The target is a DUF2442 domain-containing protein from the PVC group.

Target sequence: MMHFVKKVEYVNEYKLRLTFENGKVKIFDMEDRLRTAKNMFLPLKDIEFFKKVKCEEGTIVWPNGVDLCPDVLYKCSKDIPKEKKSKTIRKKATAKKPIHKRIPH

Starting nanobody, numbered sequentially along the chain: DVQLVESGGGLVQPGGSLRLSCAASGDISSLWRLGWYRQAPGKQRELVATINSLGFTYYADSVKGRFTISRDNAKNTVYLQMNSLRPEDTAVYYCNADDASTFNDDDGYWGQGTLVTVSS

Predicted structure:
Amino acid sequence: MMHFVKKVEYVNEYKLRLTFENGKVKIFDMEDRLRTAKNMFLPLKDIEFFKKVKCEEGTIVWPNGVDLCPDVLYKCSKDIPKEKKSKTIRKKATAKKPIHKRIPH
Amino acid sequence: DVQLVESGGGLVQPGGSLRLSCAASGDISSLWRLGWYRQAPGKQRELVATINSLGFTYYADSVKGRFTISRDNAKNTVYLQMNSLRPEDTAVYYCNADDASTFNDDDGYWGQGTLVTVSS
Repeated sequence: MMHFVKKVEYVNEYKLRLTFENGKVKIFDMEDRLRTAKNMFLPLKDIEFFKKVKCEEGTIVWPNGVDLCPDVLYKCSKDIPKEKKSKTIRKKATAKKPIHKRIPH
Repeated sequence: DVQLVESGGGLVQPGGSLRLSCAASGDISSLWRLGWYRQAPGKQRELVATINSLGFTYYADSVKGRFTISRDNAKNTVYLQMNSLRPEDTAVYYCNADDASTFNDDDGYWGQGTLVTVSS
């Protein structure tokens, strides 16, 4: 039922790559959340402290005890393709097709 | 809204024990972490202990081995068992709770505080 985290990796800025136990890989961006950080969340504004995040017991935690709900992490992170086959993705960078619809207003 | 009501504070001799309670009510289904902070006169408020919905706990170094946080889900109550109390534990103790679904970094909900005085 709960979407547990299996692995966390620092990406850049305030972004984390989260691997969930169901195989999904998502990017969680805390920049906006940390803009008004208080109390326990204040140290996370320091990038070097932010990088000390670890995955423990199905979620992520910082050395000062801040942790986040796994289902919130899952719901609010953005999907990225799962790592499989270890190949570089050369997606259609040129959007030749399908037709992207524009709203002509 | 969430209401947090602390109780259990009082005067105790050094080496004594107290148990603090924090009863949560209202829209509590979305709470993720509950815990205790304390503030002594002239000092910054500091974290004491937390417990999350999965049962994981965190303790400040100054209280490890002496304080235990626990919860009773049937009563929506979090406890802080404080043993081997010292004069430096004298403070107002505040219950705090964080909402799991909020991303606006509100610092959560706070109780009114309960005074603990450790003195001869």

Every structure and every change in binding described here is a computed prediction, not a measurement.

Q: What does Y58W, in the binder's CDR2, do to the starting design?

A: It is expected to leave affinity about the same. Y58 lies against target N64 and G65, and tryptophan does likewise while adding a hydrogen bond to the backbone of target P63. Elsewhere, binder D106 gains a hydrogen bond to target N39, and binder F103 leaves target C76. The starting design remains the running best.

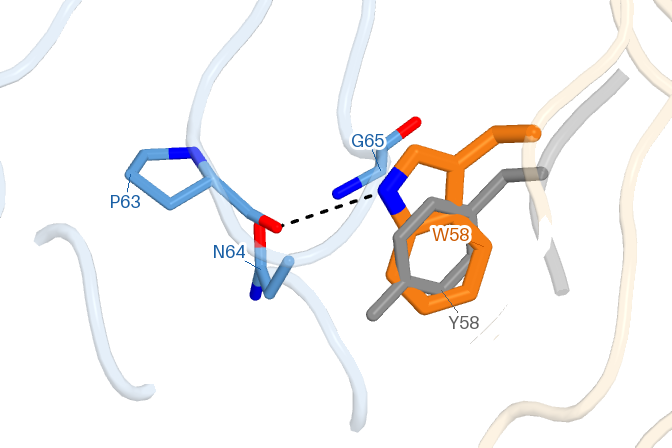
Y58W beside target P63, N64 and G65, with the old side chain gray, the new one orange and the target's residues blue. Only one of the repeated predictions is pictured each time, with dashes for its possible hydrogen bonds; only those that persist from model to model count as bonds in the text.

Q: How does W32L, in CDR1, fare?

A: This design is predicted to bind much more weakly. W32 hydrogen-bonds to both the side chain and backbone of target D67 and covers the stretch from D67 to P70. With leucine, the complex cannot be modelled reliably, perhaps because this smaller side chain has neither the broad indole ring nor its hydrogen-bond donor.

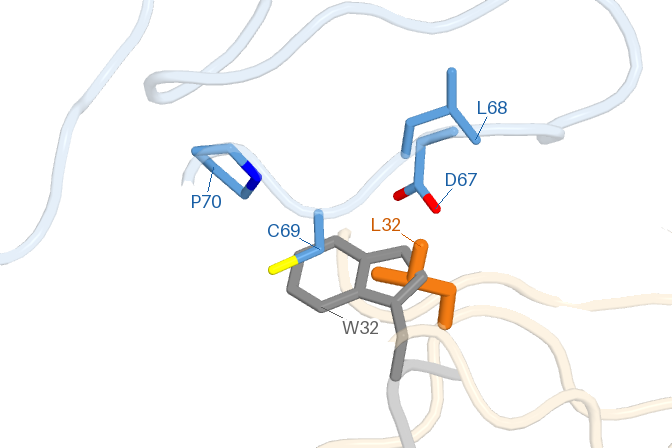
W32L with target D67, L68, C69 and P70.

Q: What happens with N52S, in CDR2?

A: It is expected to enhance affinity greatly. Serine keeps the hydrogen bond to target D67 without pressing against that residue as asparagine does. The binder shifts, bringing its R33, L47 and L54 against target M40, N39 and T59, respectively, while giving up contacts with target F4, G65 and C76. The shorter side chain may let the binder settle more comfortably. N52S enters the running best.

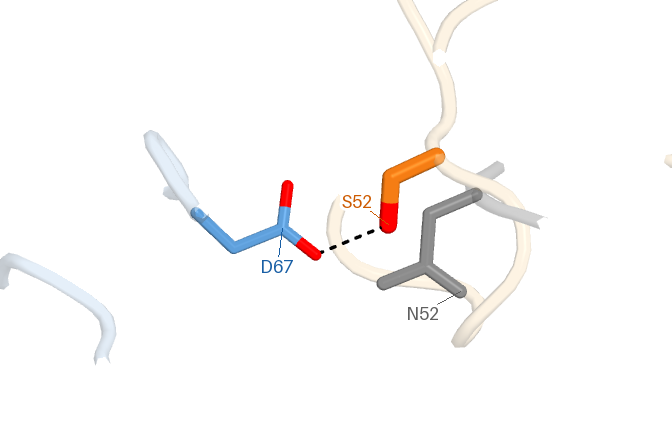
N52S next to target D67.

Q: What about S52R at the same position?

A: Arginine is expected to hurt badly. It replaces serine's hydrogen bond with a salt bridge to target D67, but the binder moves again. Despite some new contacts, binder R33 and T50 lose target M40, and binder L47 loses target N39. Small size seems to matter more here than complementary charge, and S52 stays.

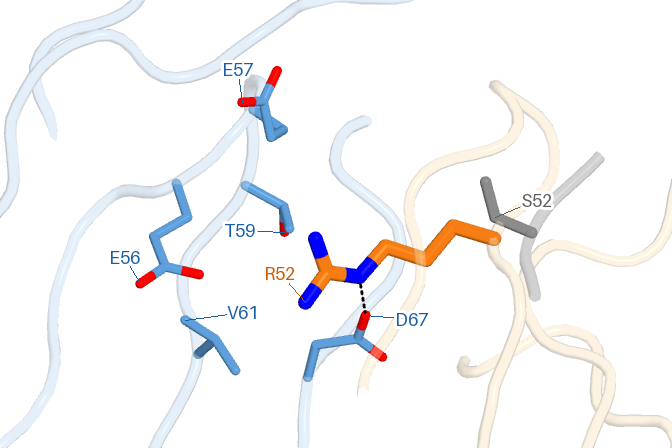
S52R with target E56, E57, T59, V61 and D67, the old binder laid onto the new pose.

Q: What is the effect of R33K, in the binder's CDR1?

A: Predicted binding is far weaker. Binder R33 forms a salt bridge with target D67, hydrogen-bonds to its backbone and rests against target M40. The lysine design yields no trustworthy placement. Since the positive charge is preserved, the site probably depends on arginine's flat guanidinium group, which can donate hydrogen bonds in several directions at once.

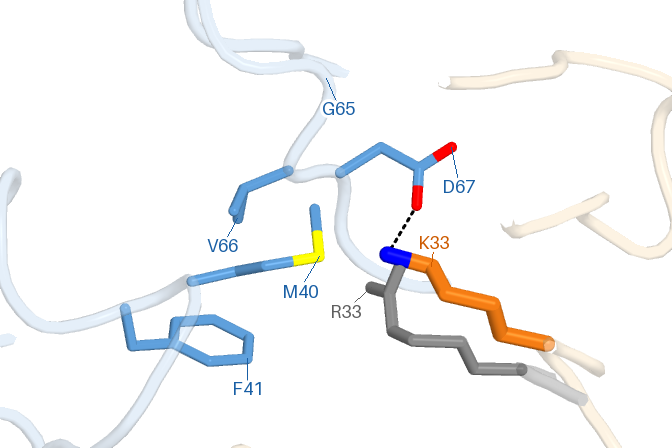
Binder R33K with target M40, F41, G65, V66 and D67.

Q: How does F56D, in CDR2, compare with the running best?

A: It is expected to reduce affinity sharply. The F56 ring lies across target E56, E57, V61 and D67, whereas aspartate puts a negative charge near target E57 and D67. Binder R33 also loses its hydrogen bond to the target backbone. Repulsion within this acidic patch likely compounds the loss of the ring.

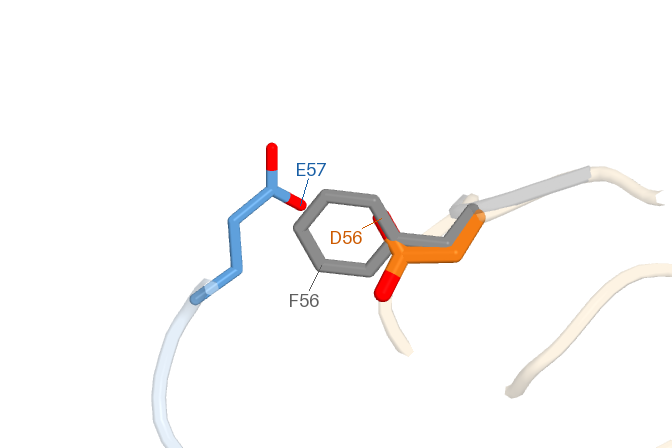
F56D near target E57, with the old binder superimposed on the new pose.

Q: What comes of Y58I+D98L, in CDR2 and CDR3?

A: The pair is predicted to bind more tightly. Y58 touches target M40 and N64, while I58 meets M40, G65 and V66. Binder D98 has no consistent partner, but L98 reaches target F41. Meanwhile, binder R33 moves its backbone hydrogen bond from target D67 to G65, and binder L47 leaves target N39 and M40. Nonpolar side chains plausibly suit target M40 and F41, though neither substitution can be credited alone. Both are carried forward.

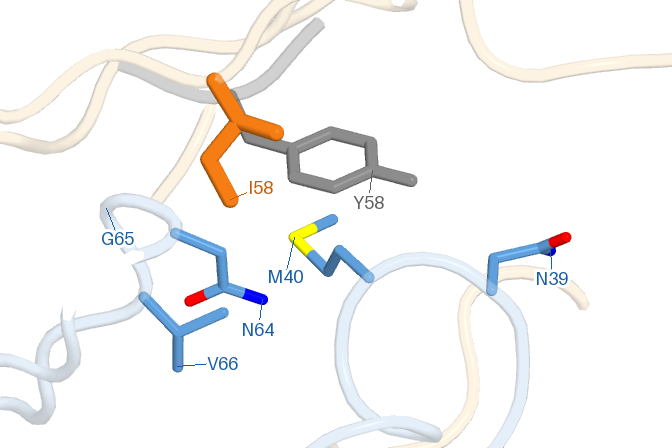
Y58I with target N39, M40, N64, G65 and V66.

Q: What does S101M, in CDR3, do?

A: Little change in affinity is expected. Serine only grazes target V72, and the longer methionine sits against both V72 and C76. The contacts do not explain why this added nonpolar surface brings no clear benefit. The running best keeps S101.

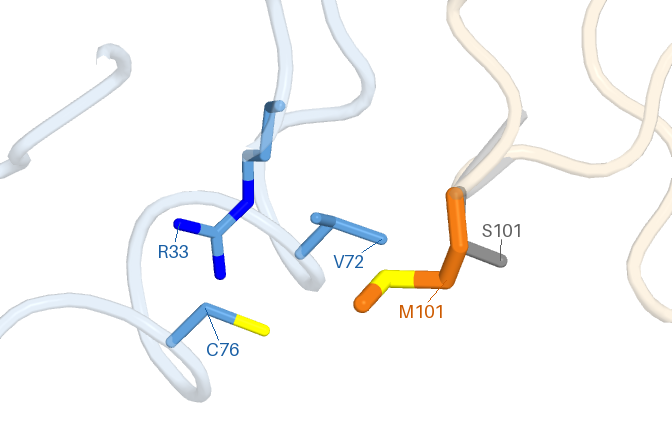
S101M with target R33, V72 and C76.

Q: How does F56T+D105Y turn out?

A: It is expected to hurt considerably. T56 merely brushes target E57, where phenylalanine covers a broad patch. In CDR3, D105 hydrogen-bonds to target N39 and touches M40, while Y105 turns instead to target R33, F41 and L68. Losing the F56 ring is a plausible cause, in line with F56D, but the tyrosine may contribute. Neither is kept.

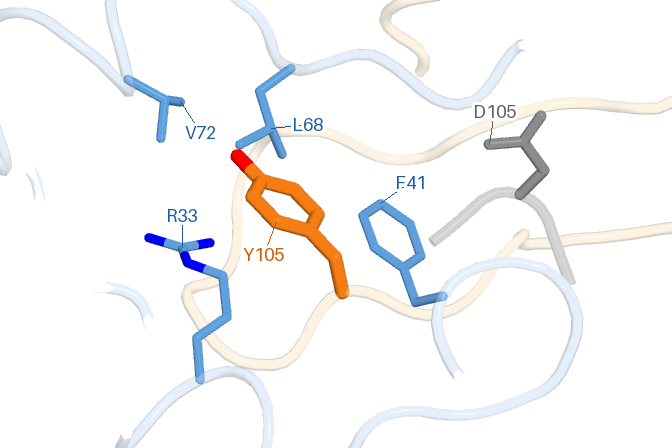
D105Y with target R33, F41, L68 and V72, the old binder overlaid on the new pose.

Q: And W32R+S101W?

A: This design is predicted to bind more weakly. Of the target stretch that W32 covers, R32 retains only C69, and the hydrogen bond to target D67 disappears. W101 spreads over target V72, K75 and C76, well beyond serine's reach. Given W32L, the missing tryptophan at position 32 is the likelier cause, although the two effects are not separated.

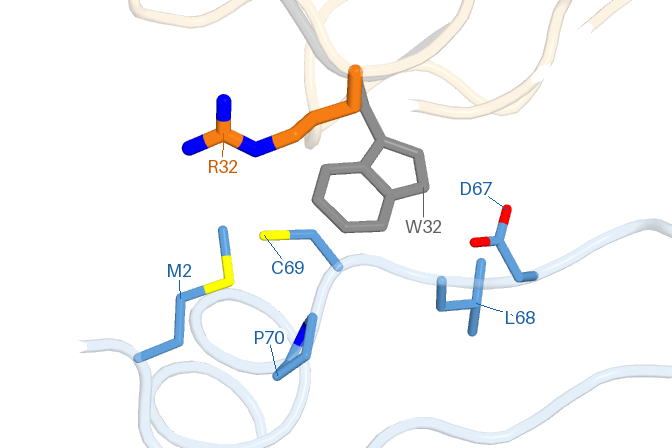
W32R with target M2, D67, L68, C69 and P70.

Q: What follows from F56L?

A: Leucine is expected to reduce affinity. It holds on to target V61 and D67 but no longer reaches target E56 and E57, and a regained hydrogen bond from binder W32 to the target D67 backbone does not compensate. Because leucine is also nonpolar, this suggests that the breadth of the ring matters. F56 stays.

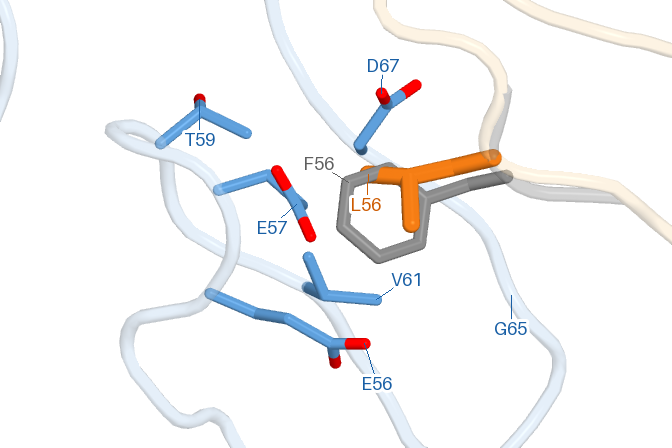
F56L with target E56, E57, T59, V61, G65 and D67.

Q: What is the outcome of F103Y+D105T, both in CDR3?

A: Predicted affinity is essentially unchanged. Like phenylalanine, Y103 nestles among target M30, R33, F41 and L68, though it loses L34, and its backbone hydrogen-bonds to that of target K38. T105 gives up aspartate's hydrogen bond to target N39 and only skims that loop. The substitutions may each be neutral or may offset one another, and neither is adopted.

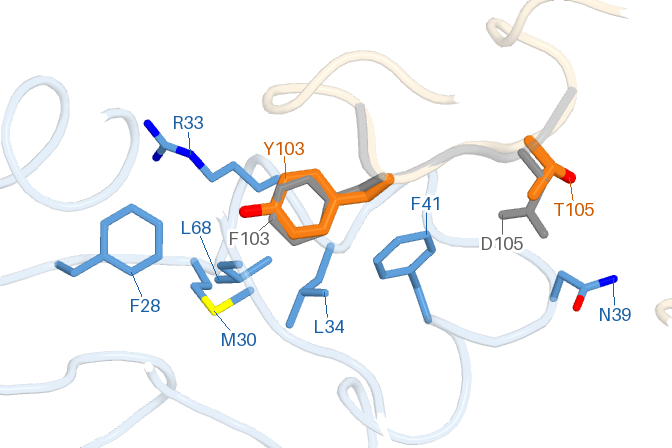
F103Y+D105T with target F28, M30, R33, L34, N39, F41 and L68.

Q: How does D105P fare?

A: Proline is expected to help. It trades aspartate's hydrogen bond to target N39 and contact with M40 for a seat against target K38, N39 and F41. Binder F103 also reaches target A37, although binder D106 loses a salt bridge with target K38. The compact ring may fit this target loop well, and its restricted backbone may steady CDR3. D105P joins the running best.

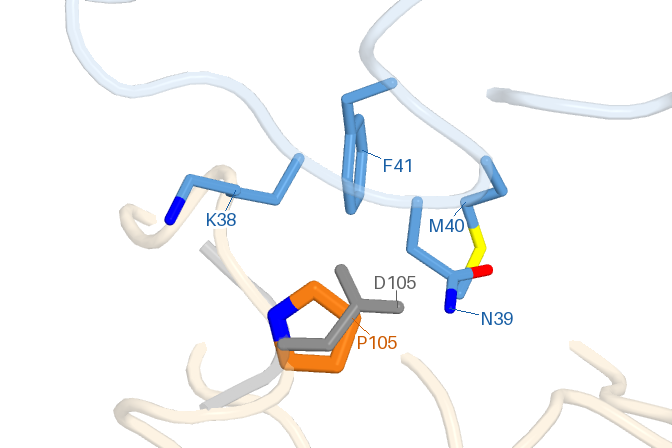
D105P with target K38, N39, M40 and F41.

Q: What happens when S52N+I58Y restores two starting residues?

A: The design is predicted to bind far more weakly. N52 still hydrogen-bonds to target D67. Y58 gains a hydrogen bond to the backbone of target P63 but lacks isoleucine's contacts with target M40 and V66. Binder R33, L54 and F56 lose target M40, T59 and V61, respectively. The R33 and L54 contacts first appeared with N52S, so asparagine may be undoing that fit, though tyrosine's share is unknown. S52 and I58 remain.

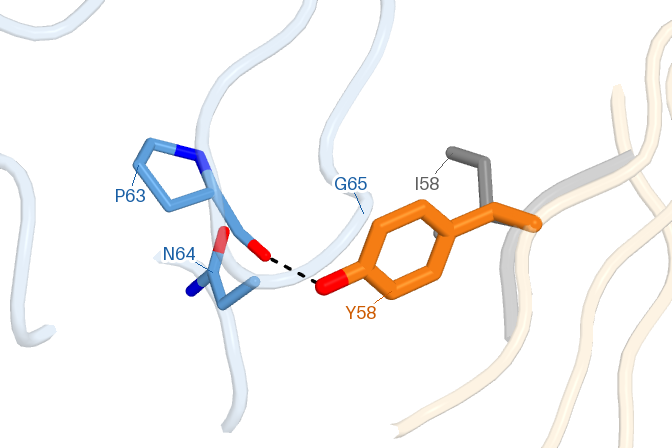
I58Y with target P63, N64 and G65, the old binder laid onto the new pose.

Q: What does A100I, in CDR3, bring?

A: It is expected to neither help nor hurt appreciably. Alanine touches target C69, and isoleucine extends to V72 as well. As with S101M, there appears to be room near target V72 but little reward for filling it. The running best keeps A100.

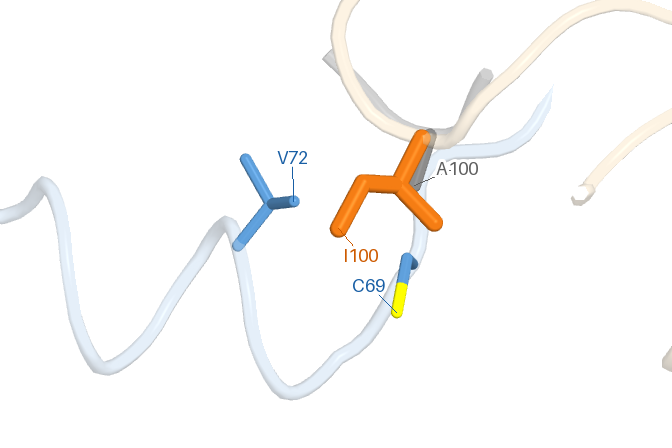
A100I beside target C69 and V72.

Q: How does F56S+P105K compare?

A: Together they are expected to reduce affinity greatly. S56 hydrogen-bonds to the backbone of target G65 and still touches D67, but loses the ring's contacts with target E56, E57, T59 and V61. K105 finds no lasting partner where proline meets target K38, N39 and F41. Both positions surrender packing, so either could account for the decline, and neither substitution is kept.

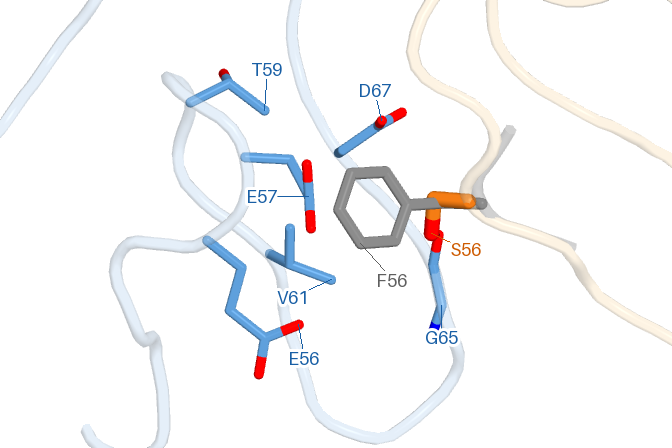
F56S with target E56, E57, T59, V61, G65 and D67.

Q: Which design is best overall?

A: It carries N52S+Y58I+D98L+D105P. It is predicted to bind much more tightly than the starting nanobody, and its interface is modelled with confidence.

Final sequence: DVQLVESGGGLVQPGGSLRLSCAASGDISSLWRLGWYRQAPGKQRELVATISSLGFTIYADSVKGRFTISRDNAKNTVYLQMNSLRPEDTAVYYCNALDASTFNPDDGYWGQGTLVTVSS

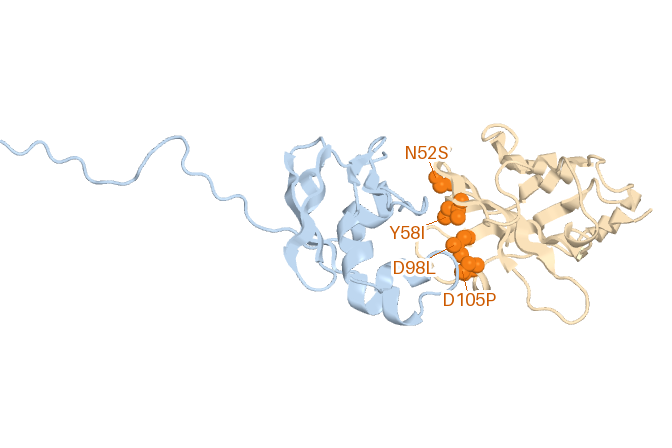
The whole final complex, with the target pale blue, the binder pale orange and the side chains that differ from the start as orange spheres.

Q: What does this target want from a binder?

A: The predictions favor a binder built around target D67, with a hydrogen bond and a broad ring from binder W32, a salt bridge from binder R33, and a hydrogen bond from a small serine at position 52. Next to these, binder F56 lays an aromatic face over target E56, E57, T59 and V61.

Around target M40 and F41, they favor nonpolar side chains: binder I58 and L98, which were introduced together, and the compact P105. Binder F103 occupies the neighboring patch formed by target M30, R33, L34, F41 and L68, where tyrosine appears tolerable, at least alongside D105T.

They argue against replacing binder W32, exchanging binder R33 even for lysine, enlarging position 52, or shrinking position 56, especially to an acidic residue. Extra bulk at binder positions 100 and 101 is expected to offer little, and a new hydrogen bond or salt bridge is a poor trade when it costs the packing around it.